Q: The target is a DUF3969 family protein from Deinococcus pimensis: MTENVRMTLDMDVKSNETVLLTLLLGLLDVVERGVVHVDDAERMLLHPFRNARLAALGVRPEVLELLEASFFLGDTWRLGDASFRSTLKQLREGALMCLTAESPAPLRVRLSVEGT

The starting nanobody, numbered sequentially, is: EVQLVESGGGTVQPGGSLRLSCEVSGTTDGDYRAGWDRQAPGKQRELVATITFLGSKLYADSVKGRFAISRDKDKNTVYLEMNNLKPEDTAVYYCDVRYDVDDDFDYEKSWGQGTQVTVSS

Here is the predicted structure of the unmutated complex.
């Protein structure tokens, strides 16, 4: 039997947005540089979040739209380099705008690690 | 396990229209992202259209304005309406879905058997 390690982040909604946007920005950078293939990025973070659950938790609509658009990244890669690069730029700019629209506040995040 | 059945292909004259259907069965947890690919003889499979969980849509430039993807969640069916068909649209069209699996760090992809579309005089 393969063992998994579970890592859980407990955080309030504002911390959730900041952490998600930061992870997205990091992932976009490594995908752009060819360090992580877009298919693997989809498995890590860009696969469909259950946006209804995030909306119920109070995540801003603009963040939800950005996360949904990031799921197209693999599709835009299949459409060609120009489409892929344009989408990367738009996602990066959108994520930065979402982050800079908020005053920085201390993150309220707890990381838990357990075996599963 | 997800099963996909495509239908609606056929032979039409240039300028004609077809509506492809993809019936999705066996989904376990709700929403899925769906799309249509096509593969012409001697060419690589290419993305035609995709639709997300929330209904956002993406099209290849070659079909934009002529094709429309949609879905009916009540019938669990994805559609591709193809208008103003051209000979270069001749291909086998495949439906695909991506759906979340609760017990995994990934999601599954499933593909249908394909349906032939032929556009000829």
């Amino acid at each position: 039997m393969t063992e998994n390690v579970r890592m859980t982040l407990d955080m309030d909604v504002k911390s959730n947005e900041t952490v998600l946007l930061t992870l997205l920005l990091g992932l976009l950078d490594v995908v752009e540089r060819g360090v992580v293939h877009v298919d693997d990025a989809e498995r890590m973070l860009l696969h469909p979040f259950r946006n209804a659950r995030l909306a119920a938790l109070g995540v801003r609509p603009e963040v939800l739209e950005l996360l949904e658009a990031s799921f197209f990244l693999g599709d835009t890669w299949r459409l060609g380099d120009a489409s892929f690069r344009s989408t990367l730029k738009q996602l990066r700019e959108g994520a930065l705008m979402c982050l800079t629209a908020e005053s920085p506040a201390p993150l309220r995040v707890r990381l838990s690690v357990e075996g599963t | 396990e997800v099963q996909l059945v495509e239908s609606g292909g056929g032979t039409v004259q240039p300028g004609g229209s077809l509506r492809l259907s993809c019936e999705v069965s066996g989904t376990t947890d709700g929403d899925y992202r769906a799309g249509w690919d096509r593969q012409a003889p001697g060419k690589q499979r290419e993305l035609v259209a995709t639709i997300t969980f929330l209904g956002s849509k993406l099209y290849a430039d070659s079909v934009k304005g002529r094709f429309a993807i949609s879905r009916d969640k009540d019938k669990n069916t994805v559609y591709l309406e193809m208008n103003n068909l051209k000979p270069e649209d001749t291909a086998v069209y495949y439906c695909d879905v991506r759906y979340d699996v609760d017990d995994d760090f990934d999601y599954e992809k499933s593909w249908g058997q394909g349906t032939q579309v032929t556009v000829s005089s």

A: Every structure and binding outcome here is computed rather than measured.

Q: The first variant carries D29E and Y107R. What do those binder residues touch beforehand?

A: Asp29, in CDR1, has no stable contact, while Tyr107, in CDR3, hydrogen-bonds to the target's Glu42 and lies against His47 and Pro48. Predicted binding is about the same, so the starting design stays. Glu29 also makes no contact, and Arg107 forms a salt bridge with Glu42, perhaps offsetting the lost ring packing.

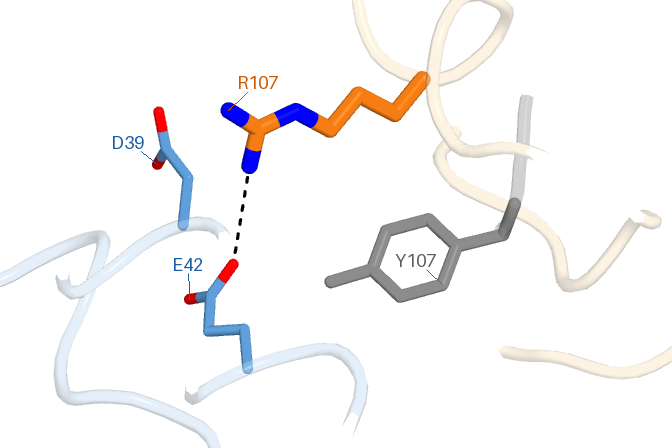
Y107R near the target's Asp39 and Glu42, with the old side chain gray, the new one orange and target residues blue. The close-ups each come from a single predicted structure, whose polar contacts are dashed; the text goes by what most predictions agree on, which may be fewer bonds.

Q: What about D29Y alone?

A: Replacing the unengaged Asp29 leaves expected binding similar, and the mutation is not kept. Tyr29 finds no lasting partner either, so this position seems to lie outside the interface.

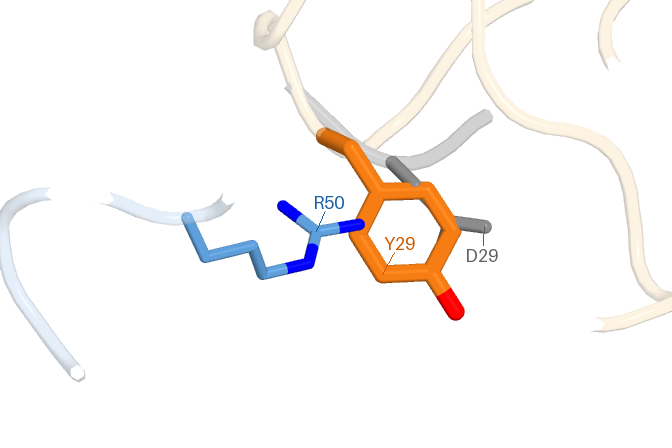
D29Y with the target's Arg50.

Q: And R33K with F53T?

A: Arg33, in CDR1, packs against the target's Phe71, hydrogen-bonds to its backbone and pairs with Asp75. Phe53, in CDR2, rests on Pro48. This variant is expected to be a stronger binder and becomes the best design so far. Lys33 preserves the arginine's contacts, Thr53 hydrogen-bonds to Glu68, and the binder's Arg98 now meets Phe71. A small polar residue may fit better at 53, though either mutation could be responsible.

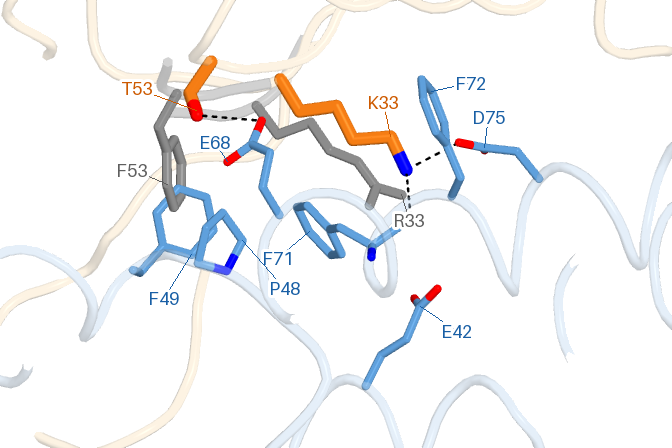
R33K and F53T among the target's Glu42, Pro48, Phe49, Glu68, Phe71, Phe72 and Asp75.

Q: What does Y107F do to that design?

A: Tyr107 here hydrogen-bonds to the target's Glu42 and contacts Arg43, Phe49 and Phe71. The prediction is essentially unchanged, so tyrosine stays. Phe107 loses the hydrogen bond but packs against all those residues and His47, suggesting that the hydroxyl is dispensable.

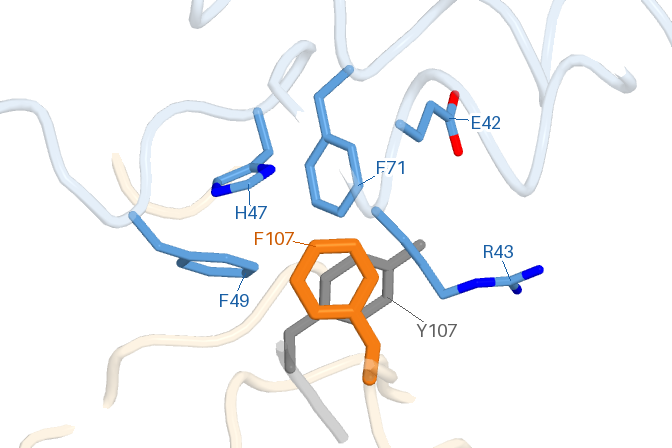
Y107F beside the target's Glu42, Arg43, His47, Phe49 and Phe71.

Q: How about K33V with R98W?

A: Lys33 engages the target's Phe71 and Asp75. Arg98, in CDR3, pairs with Glu42 and touches Phe71, though it sits near the like-charged Arg78. A much weaker binder is expected, and both mutations are dropped. No reliable binding pose emerges. Removing both positive charges from this acidic patch is a plausible cause, as is tryptophan's bulk.

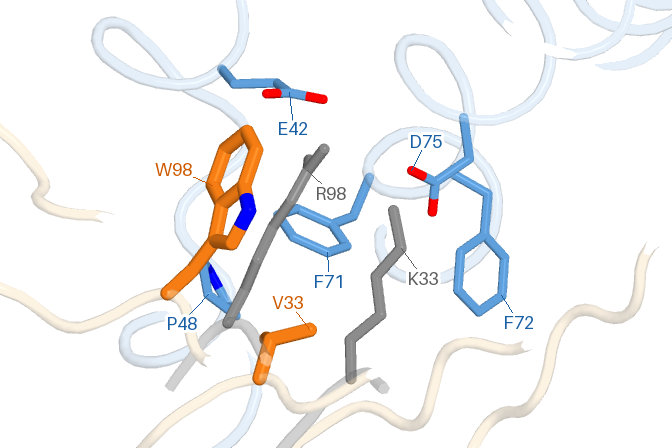
R98W and K33V with the target's Glu42, Pro48, Phe71, Phe72 and Asp75.

Q: What happens with F105D?

A: Phe105, in CDR3, only grazes the target's Arg43. The variant is expected to be a stronger binder and is now the best design so far. Asp105 forms a salt bridge with Arg53, lies against Arg50 and makes a backbone hydrogen bond to it. The binder's Arg98 also pairs with Asp75. A carboxylate probably suits these arginines better than an underused ring.

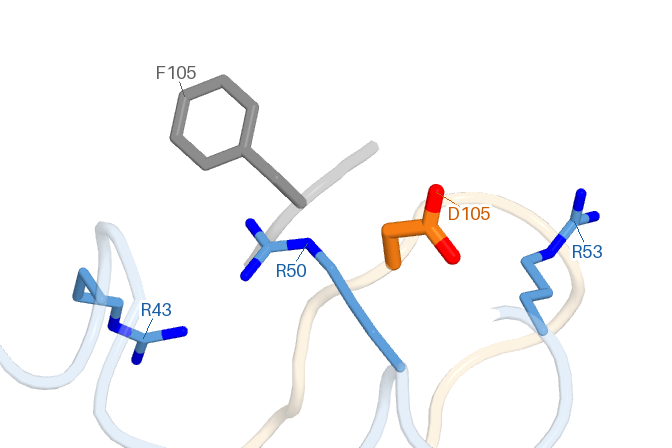
F105D near the target's Arg43, Arg50 and Arg53.

Q: And D31T with L58F?

A: Asp31, in CDR1, brushes the target's Phe49, while Leu58, in CDR2, nestles against Phe72, Asp75 and Leu79. This pair is expected to make a far weaker binder and is discarded. The model cannot place it with confidence. Phenylalanine may crowd the leucine's site, but losing Asp31 could matter too.

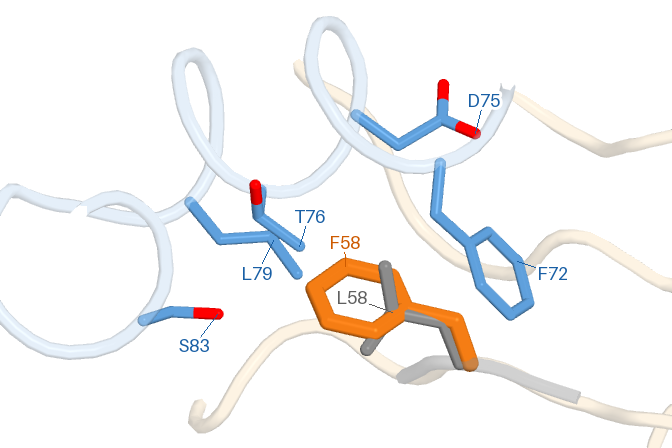
L58F laid onto the earlier design's pose, with the target's Phe72, Asp75, Thr76, Leu79 and Ser83.

Q: What if T53P accompanies Y107F?

A: Thr53 hydrogen-bonds to the target's Glu68 and touches Phe49. Tyr107 contacts Arg43, His47, Phe49 and Phe71, with a backbone hydrogen bond to Arg43. Expected binding is comparable, and neither mutation is kept. Phe107 retains those contacts, while Pro53 only skims Pro48, Phe49 and Glu68. Threonine's hydrogen bonds therefore seem nonessential.

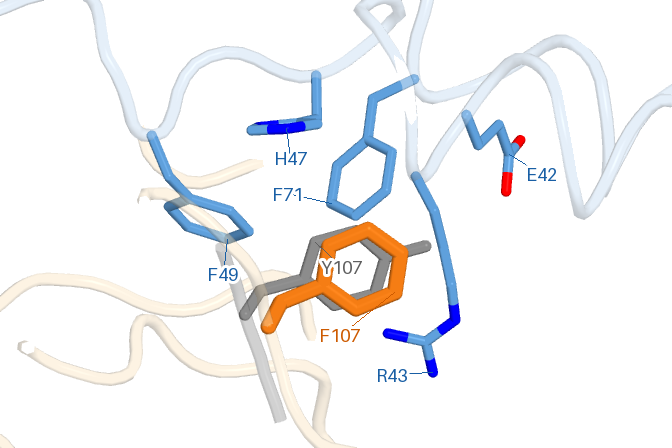
Y107F against the target's Glu42, Arg43, His47, Phe49 and Phe71.

Q: How do T52V and T53H fare?

A: Thr52, in CDR2, rests on the target's Phe72, and Thr53 contacts Glu68 and Phe49. The result is expected to be a weaker binder, so both threonines stay. Val52 packs against Glu68 and Phe72, while His53 shifts to Pro48 with no bond to Glu68. The ring may be too large, though valine could share the blame.

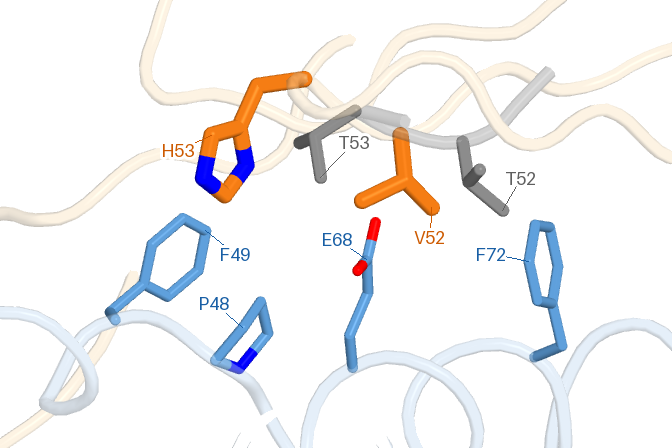
T53H and T52V near the target's Pro48, Phe49, Glu68 and Phe72.

Q: And T53Y with Y99L?

A: Thr53 again starts on the target's Glu68 and Phe49, and Tyr99, in CDR3, lightly touches Phe49. A weaker binder is expected, and the pair is set aside. Tyr53 hardly reaches Pro48, and Leu99 has no stable contact. Some contacts appear elsewhere, but the binder's Arg98 loses Asp75 and its Asp105 loses the backbone bond to Arg50. Either mutation might shift the loops.

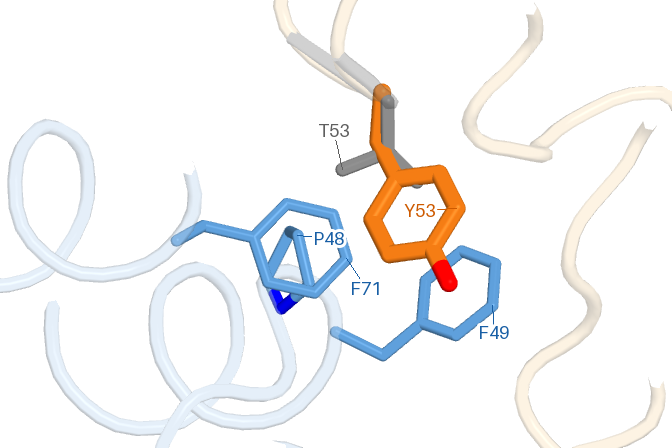
T53Y with the target's Pro48, Phe49 and Phe71.

Q: What about K57W with D105Y?

A: Lys57, in CDR2, grazes the target's Phe72, while Asp105 engages Arg50 and Arg53. This variant is expected to be a weaker binder and is not kept. Trp57 remains peripheral, and Tyr105 leaves both arginines, merely brushing Arg6. Losing the charge pairing is the likelier cause, consistent with the F105D result.

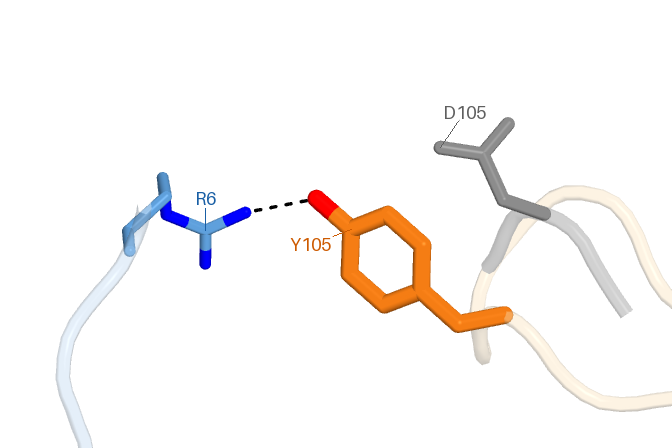
D105Y with the target's Arg6.

Q: Suppose T53Y comes with Y107M?

A: Thr53 contacts the target's Glu68 and Phe49, and Tyr107 spans Arg43, His47, Phe49 and Phe71. The expectation is a weaker binder, so neither is adopted. Tyr53 bonds to the backbone of Pro48 and packs there and on Phe49. Met107 keeps much of the packing but loses Arg43. The same Arg98 and Asp105 bonds vanish as with the previous T53Y, hinting that bulk at 53 disturbs the wider interface.

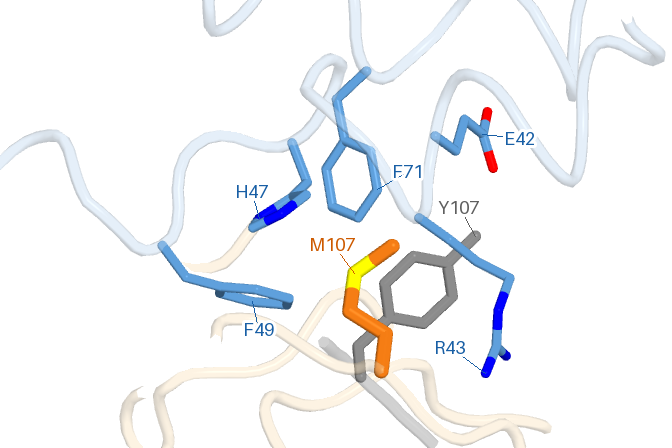
Y107M beside the target's Glu42, Arg43, His47, Phe49 and Phe71.

Q: What does T50L do?

A: Thr50, in CDR2, sits against the target's Phe72 and Asp75. With leucine, the design is expected to be a weaker binder, so threonine stays. Leu50 touches only Asp75, and the binder's Leu58 loses its contact with that residue. The larger side chain probably disrupts a close fit.

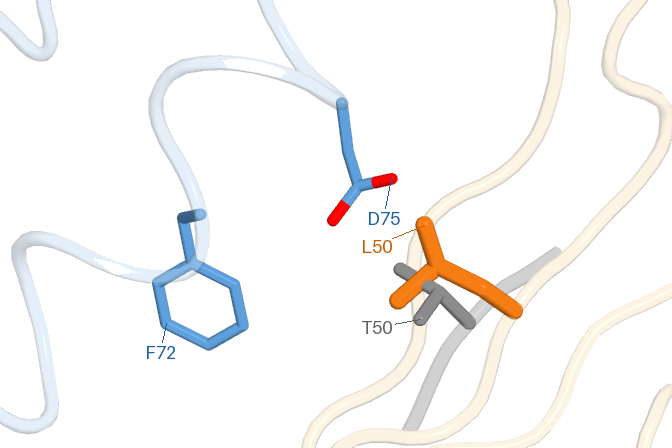
T50L with the target's Phe72 and Asp75.

Q: And D100P with D104G, both in CDR3?

A: Asp100 lies against the target's Phe49, and Asp104 has no lasting contact. Together the mutations are expected to give a stronger binder, which becomes the best design so far. Pro100 stays on Phe49, and Gly104 brushes His47, Phe49, Arg50 and Arg53. The binder's Asp103 gains a backbone hydrogen bond to Arg53 and its Asp31 settles on Phe49, although Thr53 loses its bonds to Glu68. Rigid proline and flexible glycine may reshape the loop, but their contributions cannot be separated.

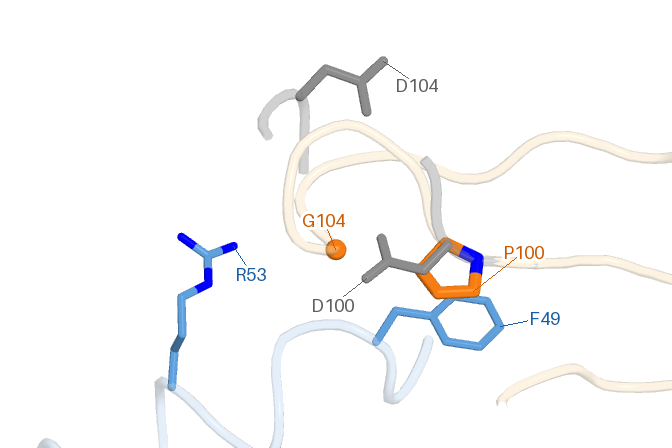
D104G and D100P near the target's Phe49 and Arg53.

Q: How does Y107F behave on this design?

A: Tyr107 still spans the target's Arg43, His47, Phe49 and Phe71. Predicted binding holds level, and tyrosine is retained. Phe107 preserves the packing and the backbone bond to Arg43, so the hydroxyl again appears to add little.

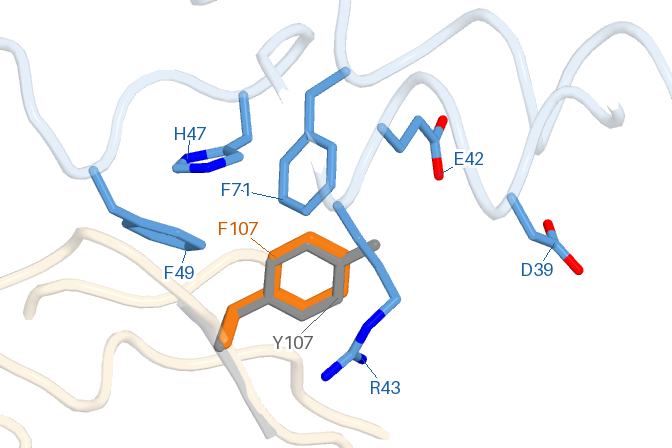
Y107F among the target's Asp39, Glu42, Arg43, His47, Phe49 and Phe71.

Q: What about K57T?

A: Lys57 has only glancing contact with the target's Phe72. The variant is expected to bind about equally well and is not adopted. Thr57 is just as marginal, which probably explains the indifference.

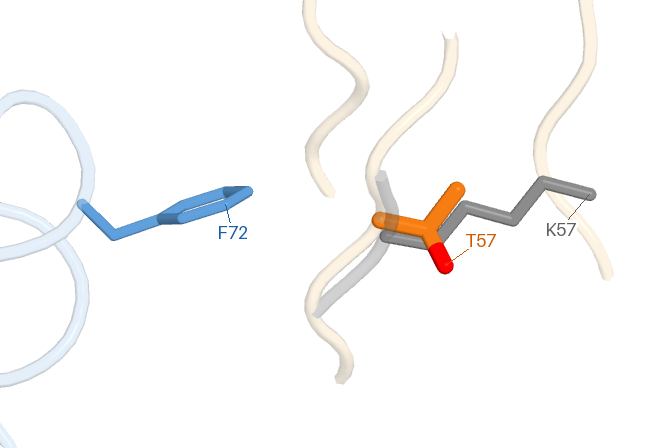
K57T with the target's Phe72.

Q: And G55D?

A: Gly55, in CDR2, has no stable target contact. Expected binding shows no clear change, so glycine stays. Asp55 finds no partner, and the binder's Thr53 regains a hydrogen bond to the target's Glu68 without evident benefit.

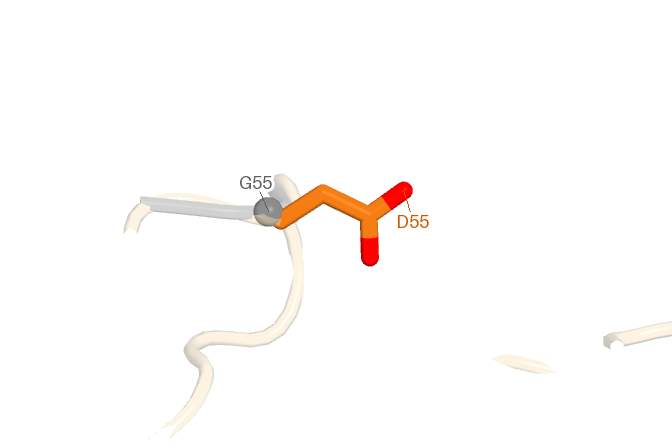
G55D, with no target residue close enough to be drawn.

Q: What happens with D31W and D106V?

A: Asp31 now rests on the target's Phe49, and Asp106, in CDR3, forms a salt bridge with Arg43. This variant is expected to be a much weaker binder and is dropped. Neither new residue holds a contact, and the binder's Arg98, Pro100 and Asp103 lose their links to Asp75, Phe49 and Arg53, respectively. The lost salt bridge, the bulky tryptophan or both may unseat CDR3.

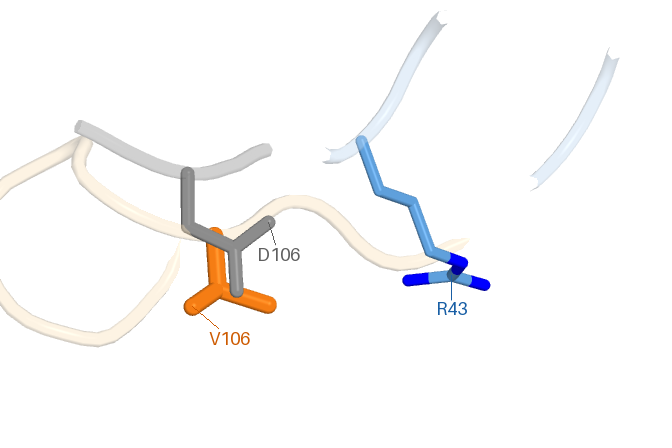
D106V with the target's Arg43.

Q: Which design is best overall?

A: The one carrying R33K, F53T, D100P, D104G and F105D. It is expected to be a much stronger binder than the start, with a confidently modelled interface.

Its sequence is: EVQLVESGGGTVQPGGSLRLSCEVSGTTDGDYKAGWDRQAPGKQRELVATITTLGSKLYADSVKGRFAISRDKDKNTVYLEMNNLKPEDTAVYYCDVRYPVDDGDDYEKSWGQGTQVTVSS

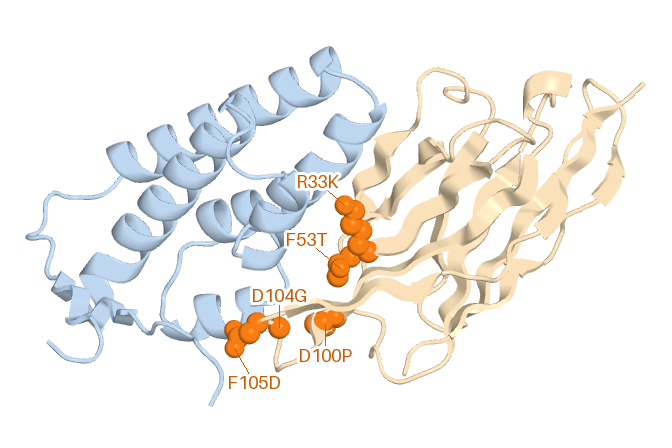
The final complex, with the target pale blue, the binder pale orange and side chains that differ from the start as orange spheres.

Q: What does this target want from a binder?

A: The predictions favor matched charges around a closely packed center. The binder's Lys33 and Arg98 meet the target's acidic Asp75 and Glu42, while Asp37, Asp105 and Asp106 meet its arginines. Aspartate at 105 has the clearest support, because it was introduced alone.

Binder residues Thr50, Thr52 and Leu58 cover the target's Phe72, with Leu47 and Leu58 reaching Leu79. Position 53 seems to prefer a small residue, and Pro100 with Gly104 suits CDR3. Tyrosine and phenylalanine serve equally at 107, and arginine was tolerated early on. Positions 29, 55 and 57 appear permissive.

The predictions argue against leucine at 50 and aromatics at 53 or 105. Evidence from paired mutations also warns against enlarging Leu58, replacing Asp31 or Asp106, or removing the positive charges at 33 and 98.